Substitutions in a minibinder against a Cellvibrionales sulfurtransferase

Our target is a sulfurtransferase from Cellvibrionales, with this sequence: MAARAVAKAYLDRLPAWDRQRAAQLAEQHAIELTDARFELLQAARAFYDRYGFSPSNRPLISTIAERLGLEKGRSIYLQSQFPDSPAKTVALLAGLPKPKNCL

We start from this minibinder: MEREYTPEEREQRRELEIIREFQIEDLRVMEEEVRALGDPENRLLLRRLEMLREALRNMSYDEFERMYDRLSLILFRLREIVEEILRRHNQ

Predicted complex (target, then binder):
């Protein structure tokens, strides 16, 4: 069967994750998990569920733009929420593998 | 001709080319899903999906990279339209 509806469940292969788990990860890294930051983690997880890999900064910003709007889908906004290694930090708090090109 | 890419640019190319392949396949699947409904009202949508898929297949990487942000949004909007059409058909 080749229909998209039966394709991947990439997130199902990862450890369970929810807001509480994200908050635990954020606390471990001295990051406040605001609602604004949390929705960015959710965007990264949506990307992962679709493509099967963690997004680097540019695809992450594109996904933020499409899901949360053009005002938030900008590099300066992402950097304001996660000043240090945004894609790497987002993946960490979202329970995703490290993005490949961040290293 | 071509300049050399930095290591980061090469990794970006690898990443974006993977995404392009998914976009092409996603458009192909959308075409199949909409065509299966057999509704002539969707004829223009089907042509737009096919034209975009062919454009994605034929554009150079440099053109794709320049268009990437806009293409990502267009494909997201197209998926929303197709999902709504499929949802209405199943009601």
């Amino acid at each position: 069967m080749a229909a998209r509806a039966v394709a991947k469940a990439y997130l199902d292969r990862l450890p369970a994750w929810d807001r509480q788990r994200a908050a635990q990860l954020a606390e471990q890294h001295a990051i406040e998990l605001t609602d604004a930051r949390f929705e960015l983690l959710q965007a990264a997880r949506a990307f992962y569920d679709r493509y099967g890999f963690s997004p680097s900064n540019r695809p992450l910003i594109s996904t933020i733009a499409e899901r949360l709007g053009l005002e938030k889908g900008r590099s300066i906004y992402l950097q304001s929420q996660f000043p240090d290694s945004p894609a790497k930090t987002v993946a960490l708090l979202a329970g995703l593998p490290k993005p490949k090109n961040c290293l | 001709m071509e300049r050399e890419y930095t290591p980061e640019e090469r990794e970006q190319r690898r990443e974006l080319e993977i995404i392009r392949e998914f976009q092409i396949e996603d458009l192909r699947v959308m075409e199949e899903e909409v065509r299966a409904l057999g509704d002539p009202e969707n004829r223009l949508l089907l042509r737009r999906l096919e034209m975009l898929r062919e454009a994605l297949r034929n554009m150079s990487y440099d053109e794709f990279e320049r268009m990437y942000d806009r293409l990502s949004l267009i494909l997201f909007r197209l998926r929303e339209i197709v999902e709504e059409i499929l949802r209405r058909h199943n009601q």

Every structure and binding outcome here is a computational prediction, and none comes from an assay.

We begin with E15Q, in the binder's first helix, which comes out ahead in the prediction. The glutamate lies against the target's F53 and P59 and hydrogen bonds to S56. Glutamine gives up P59, keeps the rest and adds a hydrogen bond to the backbone of S54. An amide can donate hydrogen bonds as well as accept them, which may suit this stretch of the target. The mutant becomes our template, the best design so far, on which further substitutions are made.

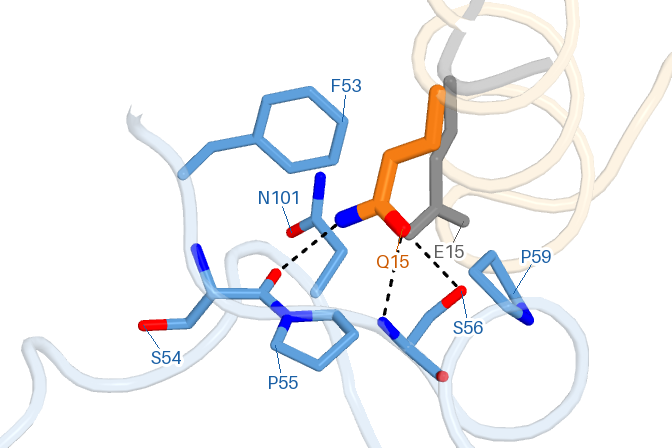
E15Q, with the old side chain in gray, the new one in orange, and target residues including F53, S54 and S56 in blue. Throughout, dashed lines are the polar contacts of just the one model drawn; the description keeps to bonds found in a majority of the models.

One turn along, I19Y comes out far behind the template. Isoleucine nestles among the target's F47, Y51 and P59, whereas tyrosine keeps only P59 and the binder sits differently. The larger ring probably does not fit this hydrophobic patch.

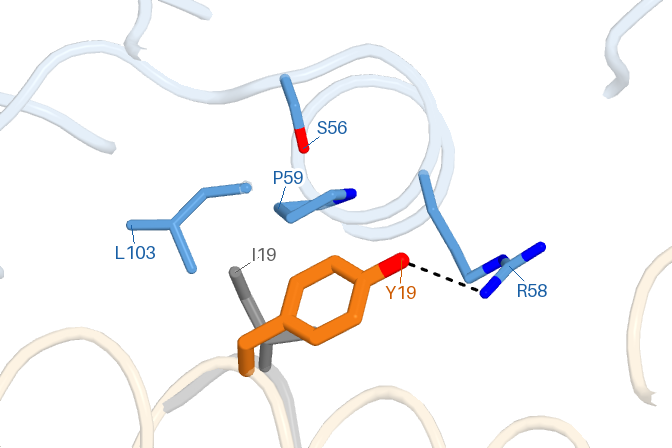
I19Y near target S56, R58 and P59, with the template laid onto the mutant's pose.

P7D+Q15D, both in the first helix, falls behind in the prediction. Position 7 loses its contact with the target's N101, and D15 still touches target F53 but makes none of the glutamine's hydrogen bonds. A short acid may be a poor partner there, though we cannot separate the two substitutions.

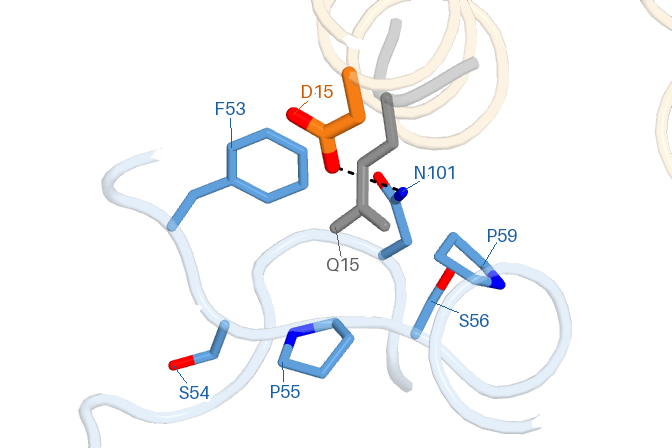
Q15D beside target F53, S54 and S56.

In the same helix, Q12R+E25R also comes out behind. Position 12 gives up a glancing contact with the target's R58, while position 25, previously unengaged, forms a salt bridge with target E66. The binder docks differently, so this charge pair belongs to another arrangement and is not simply added to the old one.

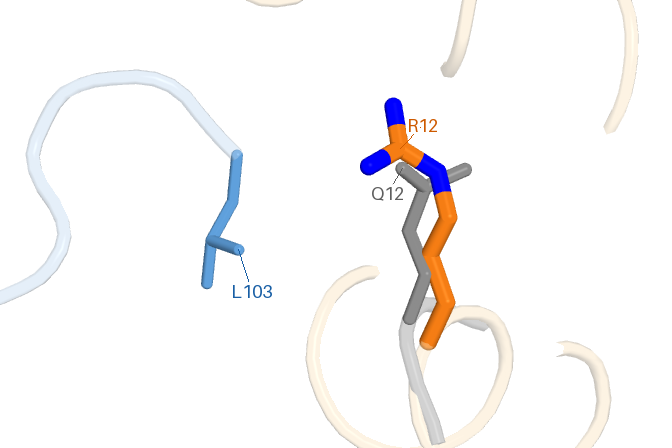
Q12R and target L103, with the template laid onto the mutant's pose.

L16M+I19S, again in the first helix, lands far behind. In the template, L16 only grazes the target's P59, while I19 fills the hydrophobic patch. The mutant cannot be placed reliably on the target. I suspect the small polar serine, but methionine is not tested alone.

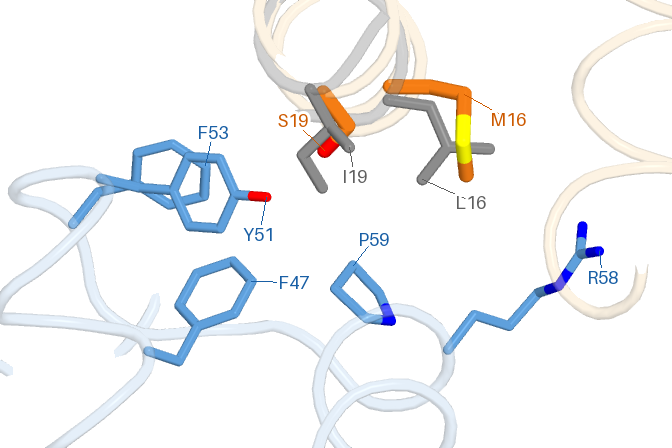
L16M+I19S laid onto the template's pose, near target F47, Y51 and P59.

The prediction puts another first-helix pair, I19L+D26L, far behind, and again finds no dependable binding arrangement. Leucine at 19 stays hydrophobic but branches differently, and leucine at 26 cannot make the aspartate's salt bridge to the target's R50. The cause could be shape, charge or both.

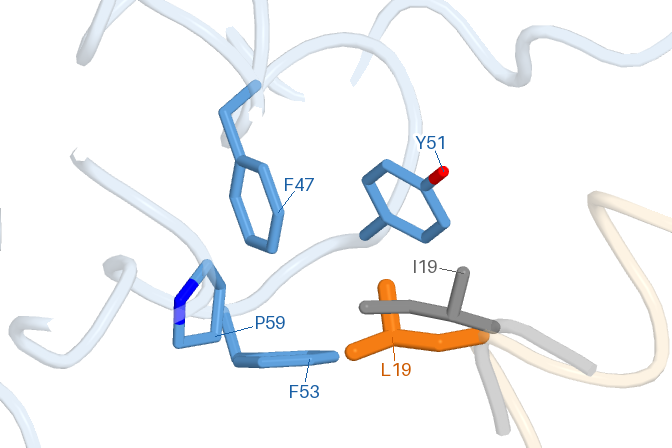
I19L with target F47, Y51, F53 and P59.

Moving to the third helix, Y68H+R79E comes out behind. The binder's Y68 rests on target R58, P59 and S62, and its R79 sits near the like-charged target R50. Reversing that charge might seem helpful, but the binder repositions, with H68 against the target's N101 and E79 paired with its R58. The smaller ring and the new acid could each encourage that move.

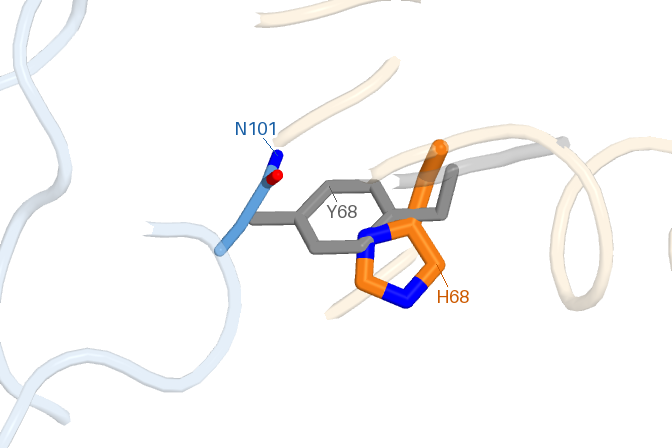
Y68H and target N101, with the template laid onto the mutant's pose.

Back in the first helix, I18N+D26K finishes far behind, with no trustworthy placement on the target. Asparagine replaces a hydrophobic contact on the target's F53, and lysine puts a positive charge where aspartate pairs with target R50. Either could plausibly unsettle the interface.

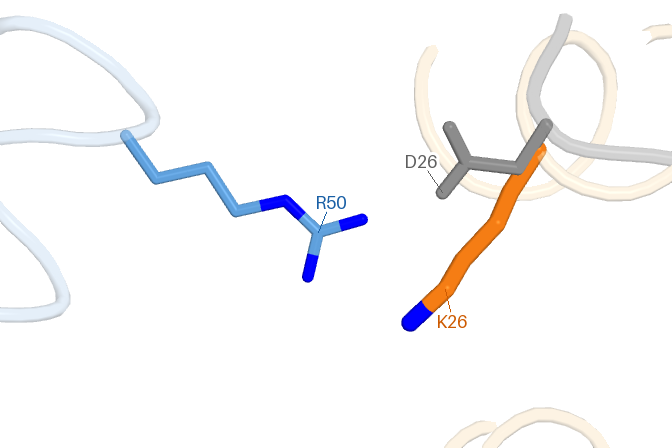
D26K and target R50, with the mutant laid onto the template's pose.

F76I+E80R, in the third helix, comes out ahead in the prediction. Phenylalanine leans on the target's E66, and isoleucine reaches both A65 and E66. E80 has no stable partner, whereas arginine hydrogen bonds to the backbone of target A65, something a charged glutamate is poorly equipped to do at a carbonyl. Either substitution may improve the fit to this target helix, and both enter the template.

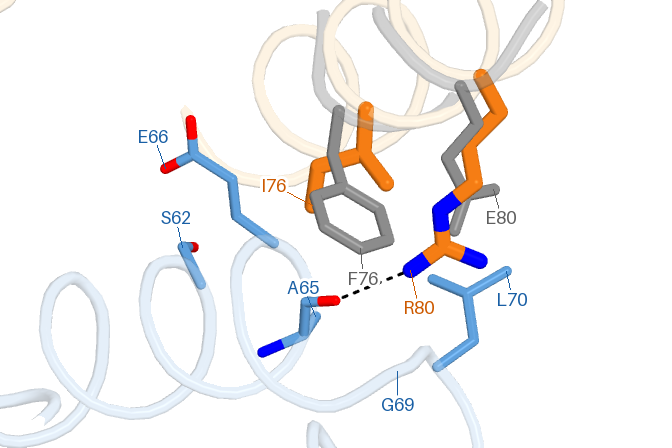
F76I+E80R near target A65 and E66, with the previous binder laid onto the mutant's pose.

In the same helix, E65Y+R79K moves ahead of that template. The binder's E65 by now only brushes target R58, and tyrosine instead meets L103, a hydrophobic partner for its ring. R79 has no lasting contact in this template, while lysine forms a salt bridge with the target's E66, despite lying near R50. We cannot apportion the gain, and both substitutions are carried forward.

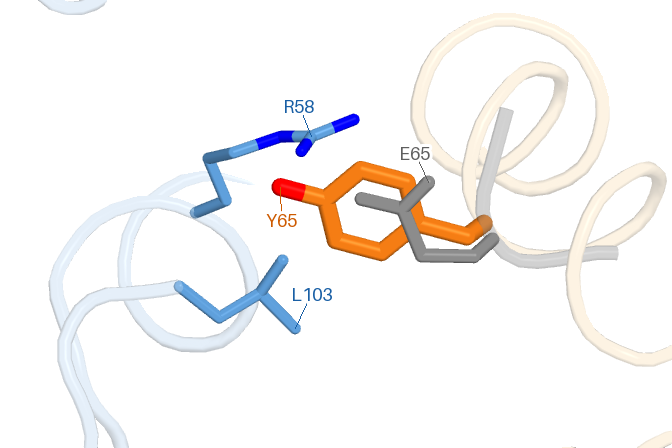
E65Y with target R58 and L103.

Changing that lysine alone, K79M, comes out far behind. Methionine is similarly long but uncharged, so the salt bridge to target E66 disappears. The binder takes up another position, with M79 against the target's R58. Together with the earlier glutamate, this suggests that a positive charge here helps orient the third helix.

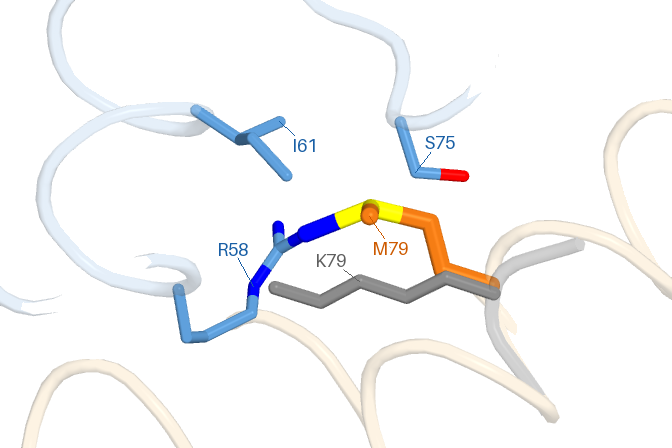
K79M near target R58, I61 and S75, with the template laid onto the mutant's pose.

D69G, also in the third helix, drops far behind in the prediction. Aspartate forms a salt bridge with the target's R58, while glycine merely skims S62. The binder's Y65 and L73 pick up contacts with target R58 and L70, but K79 loses its bridge to E66. The missing charge pairs probably matter, and glycine may also loosen the helix.

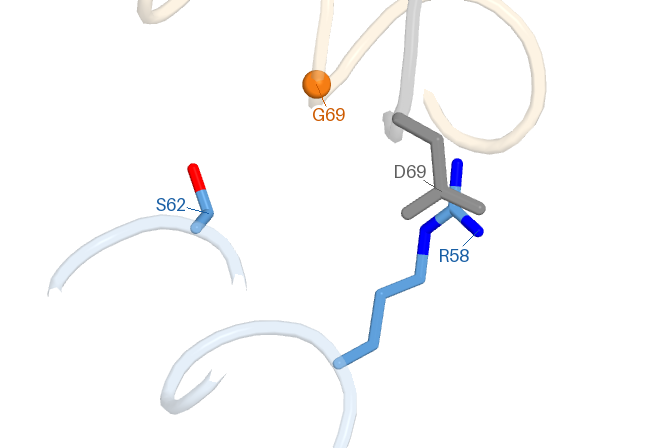
D69G with target R58 and S62.

D26K+S72A, spanning the first and third helices, comes out behind. Position 26 trades its attraction to the target's R50 for a like charge nearby, and pairs with target E66, which the binder's K79 no longer holds. Alanine also loses the serine's hydrogen bond to target S62. The new salt bridge therefore seems only to replace an existing one, while other interactions go.

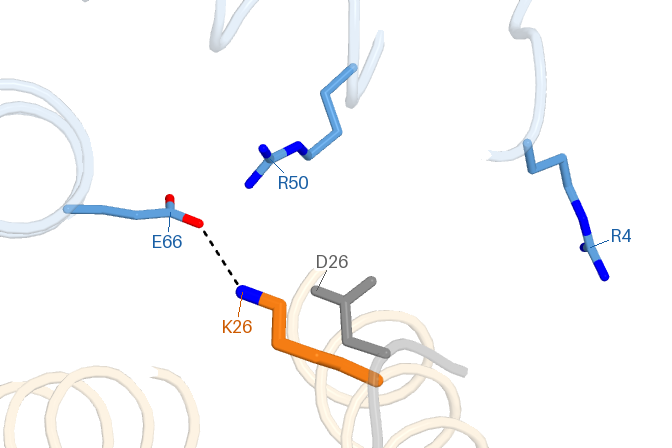
D26K with target R4, R50 and E66.

Q15S+I18W, in the first helix, ends up far behind. In the current template both positions rest on the target's F53, and Q15 no longer shows its earlier hydrogen bonds. Both replacements keep F53. Serine adds a hydrogen bond to target N101, and tryptophan lies against target Y51 and bonds to its backbone. These contacts do not explain the result.

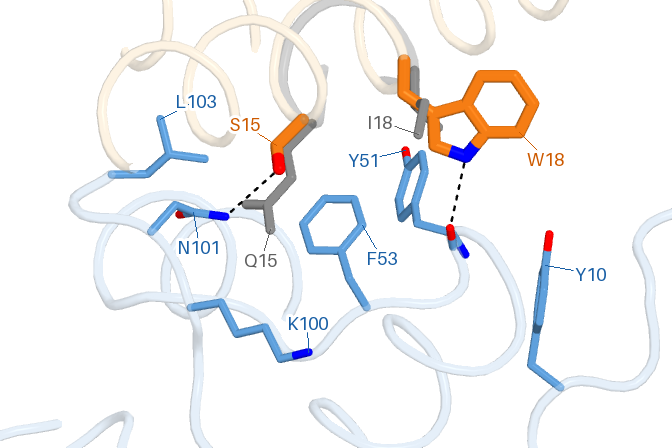
Q15S+I18W near target Y51, F53 and N101.

With Q15V+R80K, one substitution in each contacting helix, the mutant comes out far behind. Valine touches the target's F53 and L103, and lysine loses the arginine's now faint contact with target A65 and E66. Meanwhile the binder's I19 comes away from target F47 and P59. That indirect loss may matter, but we cannot assign it to either substitution.

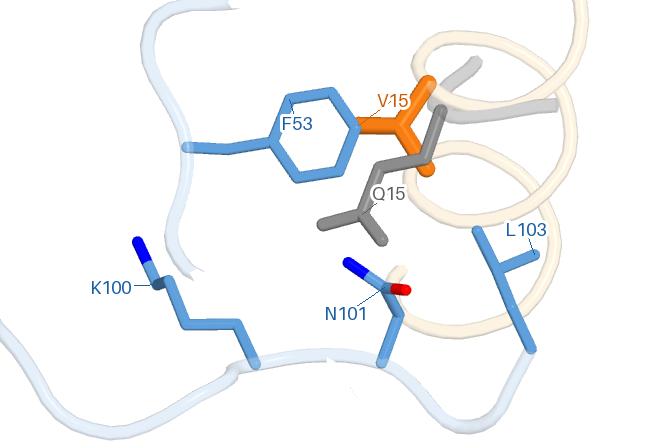
Q15V near target F53 and L103.

E8A+E25R, in the first helix, comes out about level with the template. Position 8 loses light contacts with the target's N101 and C102, and position 25 leaves target R4. These contacts appear dispensable, at least in this combination, and the template stays as it is.

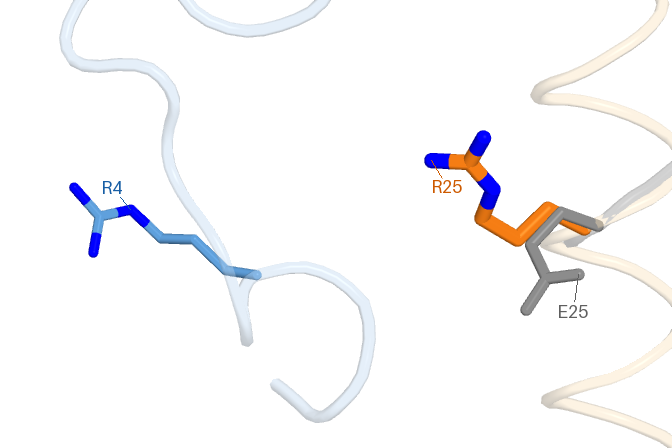
E25R with target R4.

E8W+Y68D, in the first and third helices, falls far behind. Tryptophan settles against the target's N101 and L103. Aspartate gives up the tyrosine's contact with target P59 and forms a salt bridge with R58, while the binder's D69 loses its own bridge to that arginine. New contacts from binder Q15, L16 and Y65 do not compensate. Losing the ring at 68 is a plausible cause, though it is not isolated.

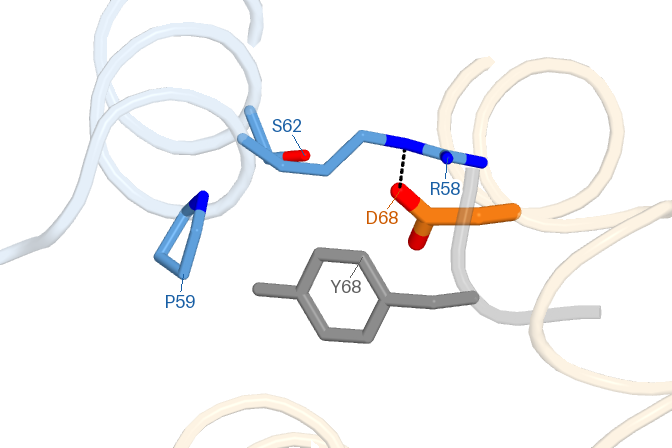
Y68D with target R58, P59 and S62.

The prediction places Q15M+E25S, both in the first helix, behind the template. Methionine keeps the target's F53 and extends to K100, C102 and L103, while serine loses target R4. The binder shifts, gaining contacts that include a salt bridge from its E11 to target K100. However, its I18 leaves F53 and its I19 leaves F47 and P59. Contact with the target's tail seems a poor exchange for the hydrophobic patch.

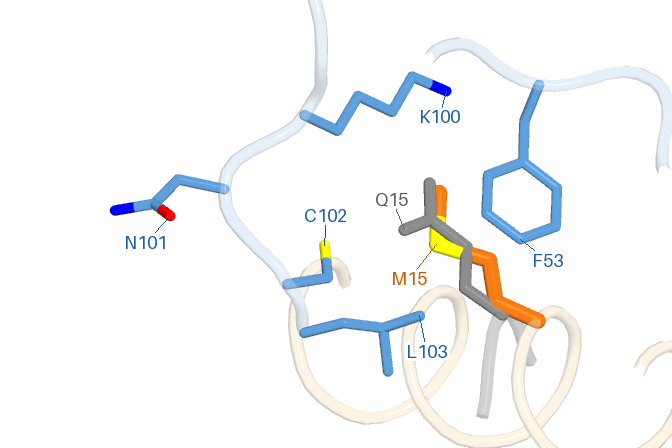
Q15M near target F53, K100, C102 and L103.

E25L on its own comes out far behind. Leucine loses the contact with target R4, but so does arginine in the mutant that comes out level, so that is unlikely to be the whole reason. Here the binder's I19 again parts from target F47 and P59. The contacts do not tell us how a leucine at 25 brings that about.

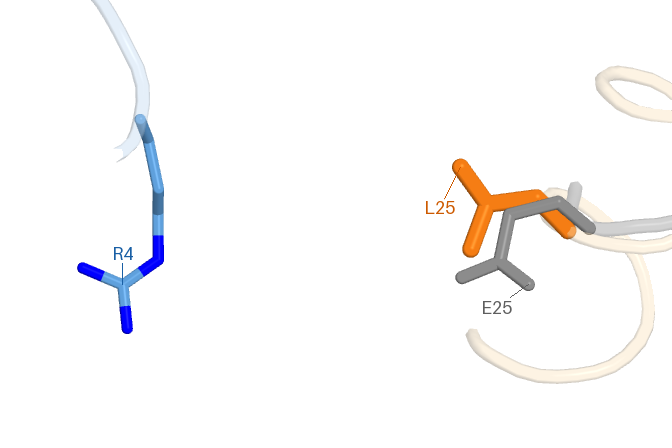
E25L with target R4.

The best design overall carries E15Q+E65Y+F76I+R79K+E80R. It comes out far ahead of the start in the prediction, with a confidently modelled interface, and this is its sequence: MEREYTPEEREQRRQLEIIREFQIEDLRVMEEEVRALGDPENRLLLRRLEMLREALRNMSYDEFYRMYDRLSLILIRLKRIVEEILRRHNQ

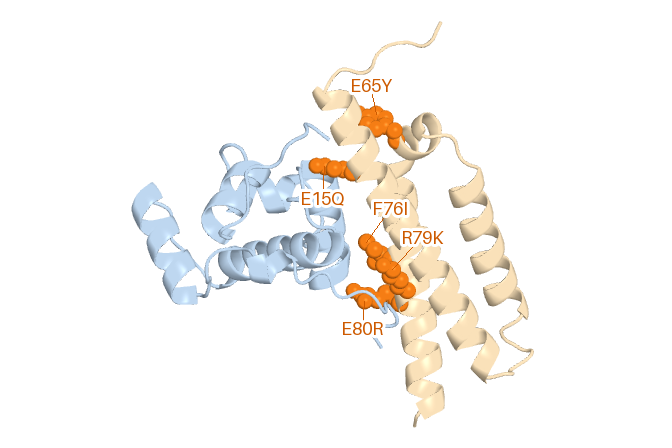
The whole final complex, with the target in pale blue, the binder in pale orange and the side chains that differ from the start as orange spheres.

So what does this target want from a binder? On the first helix, the predictions favor hydrophobic side chains at 18, 19 and 22, covering the target's F47, Y51, F53 and P59. Isoleucine at 19 looks central, since every mutant that replaces it falls far behind, and those that pull it off F47 and P59 also trail. Beside it, glutamine is the preferred residue among those tried at 15, and aspartate at 26 complements the target's R50.

On the third helix, the predictions favor tyrosine at 68 against the target's R58 and P59, aspartate at 69 paired with R58, and lysine at 79 paired with E66. Single substitutions support both of those charge pairs. The evidence is less direct for tyrosine at 65 against target L103, serine at 72 bonding to target S62, and isoleucine at 76 and arginine at 80 near target A65, because each changes only alongside another position.

The predictions argue against a bulky ring at 19, leucine at 25, glycine at 69, and removing or reversing the paired charges. They also favor keeping the existing interface seated over adding a contact that displaces the hydrophobic patch or takes another residue's salt bridge partner.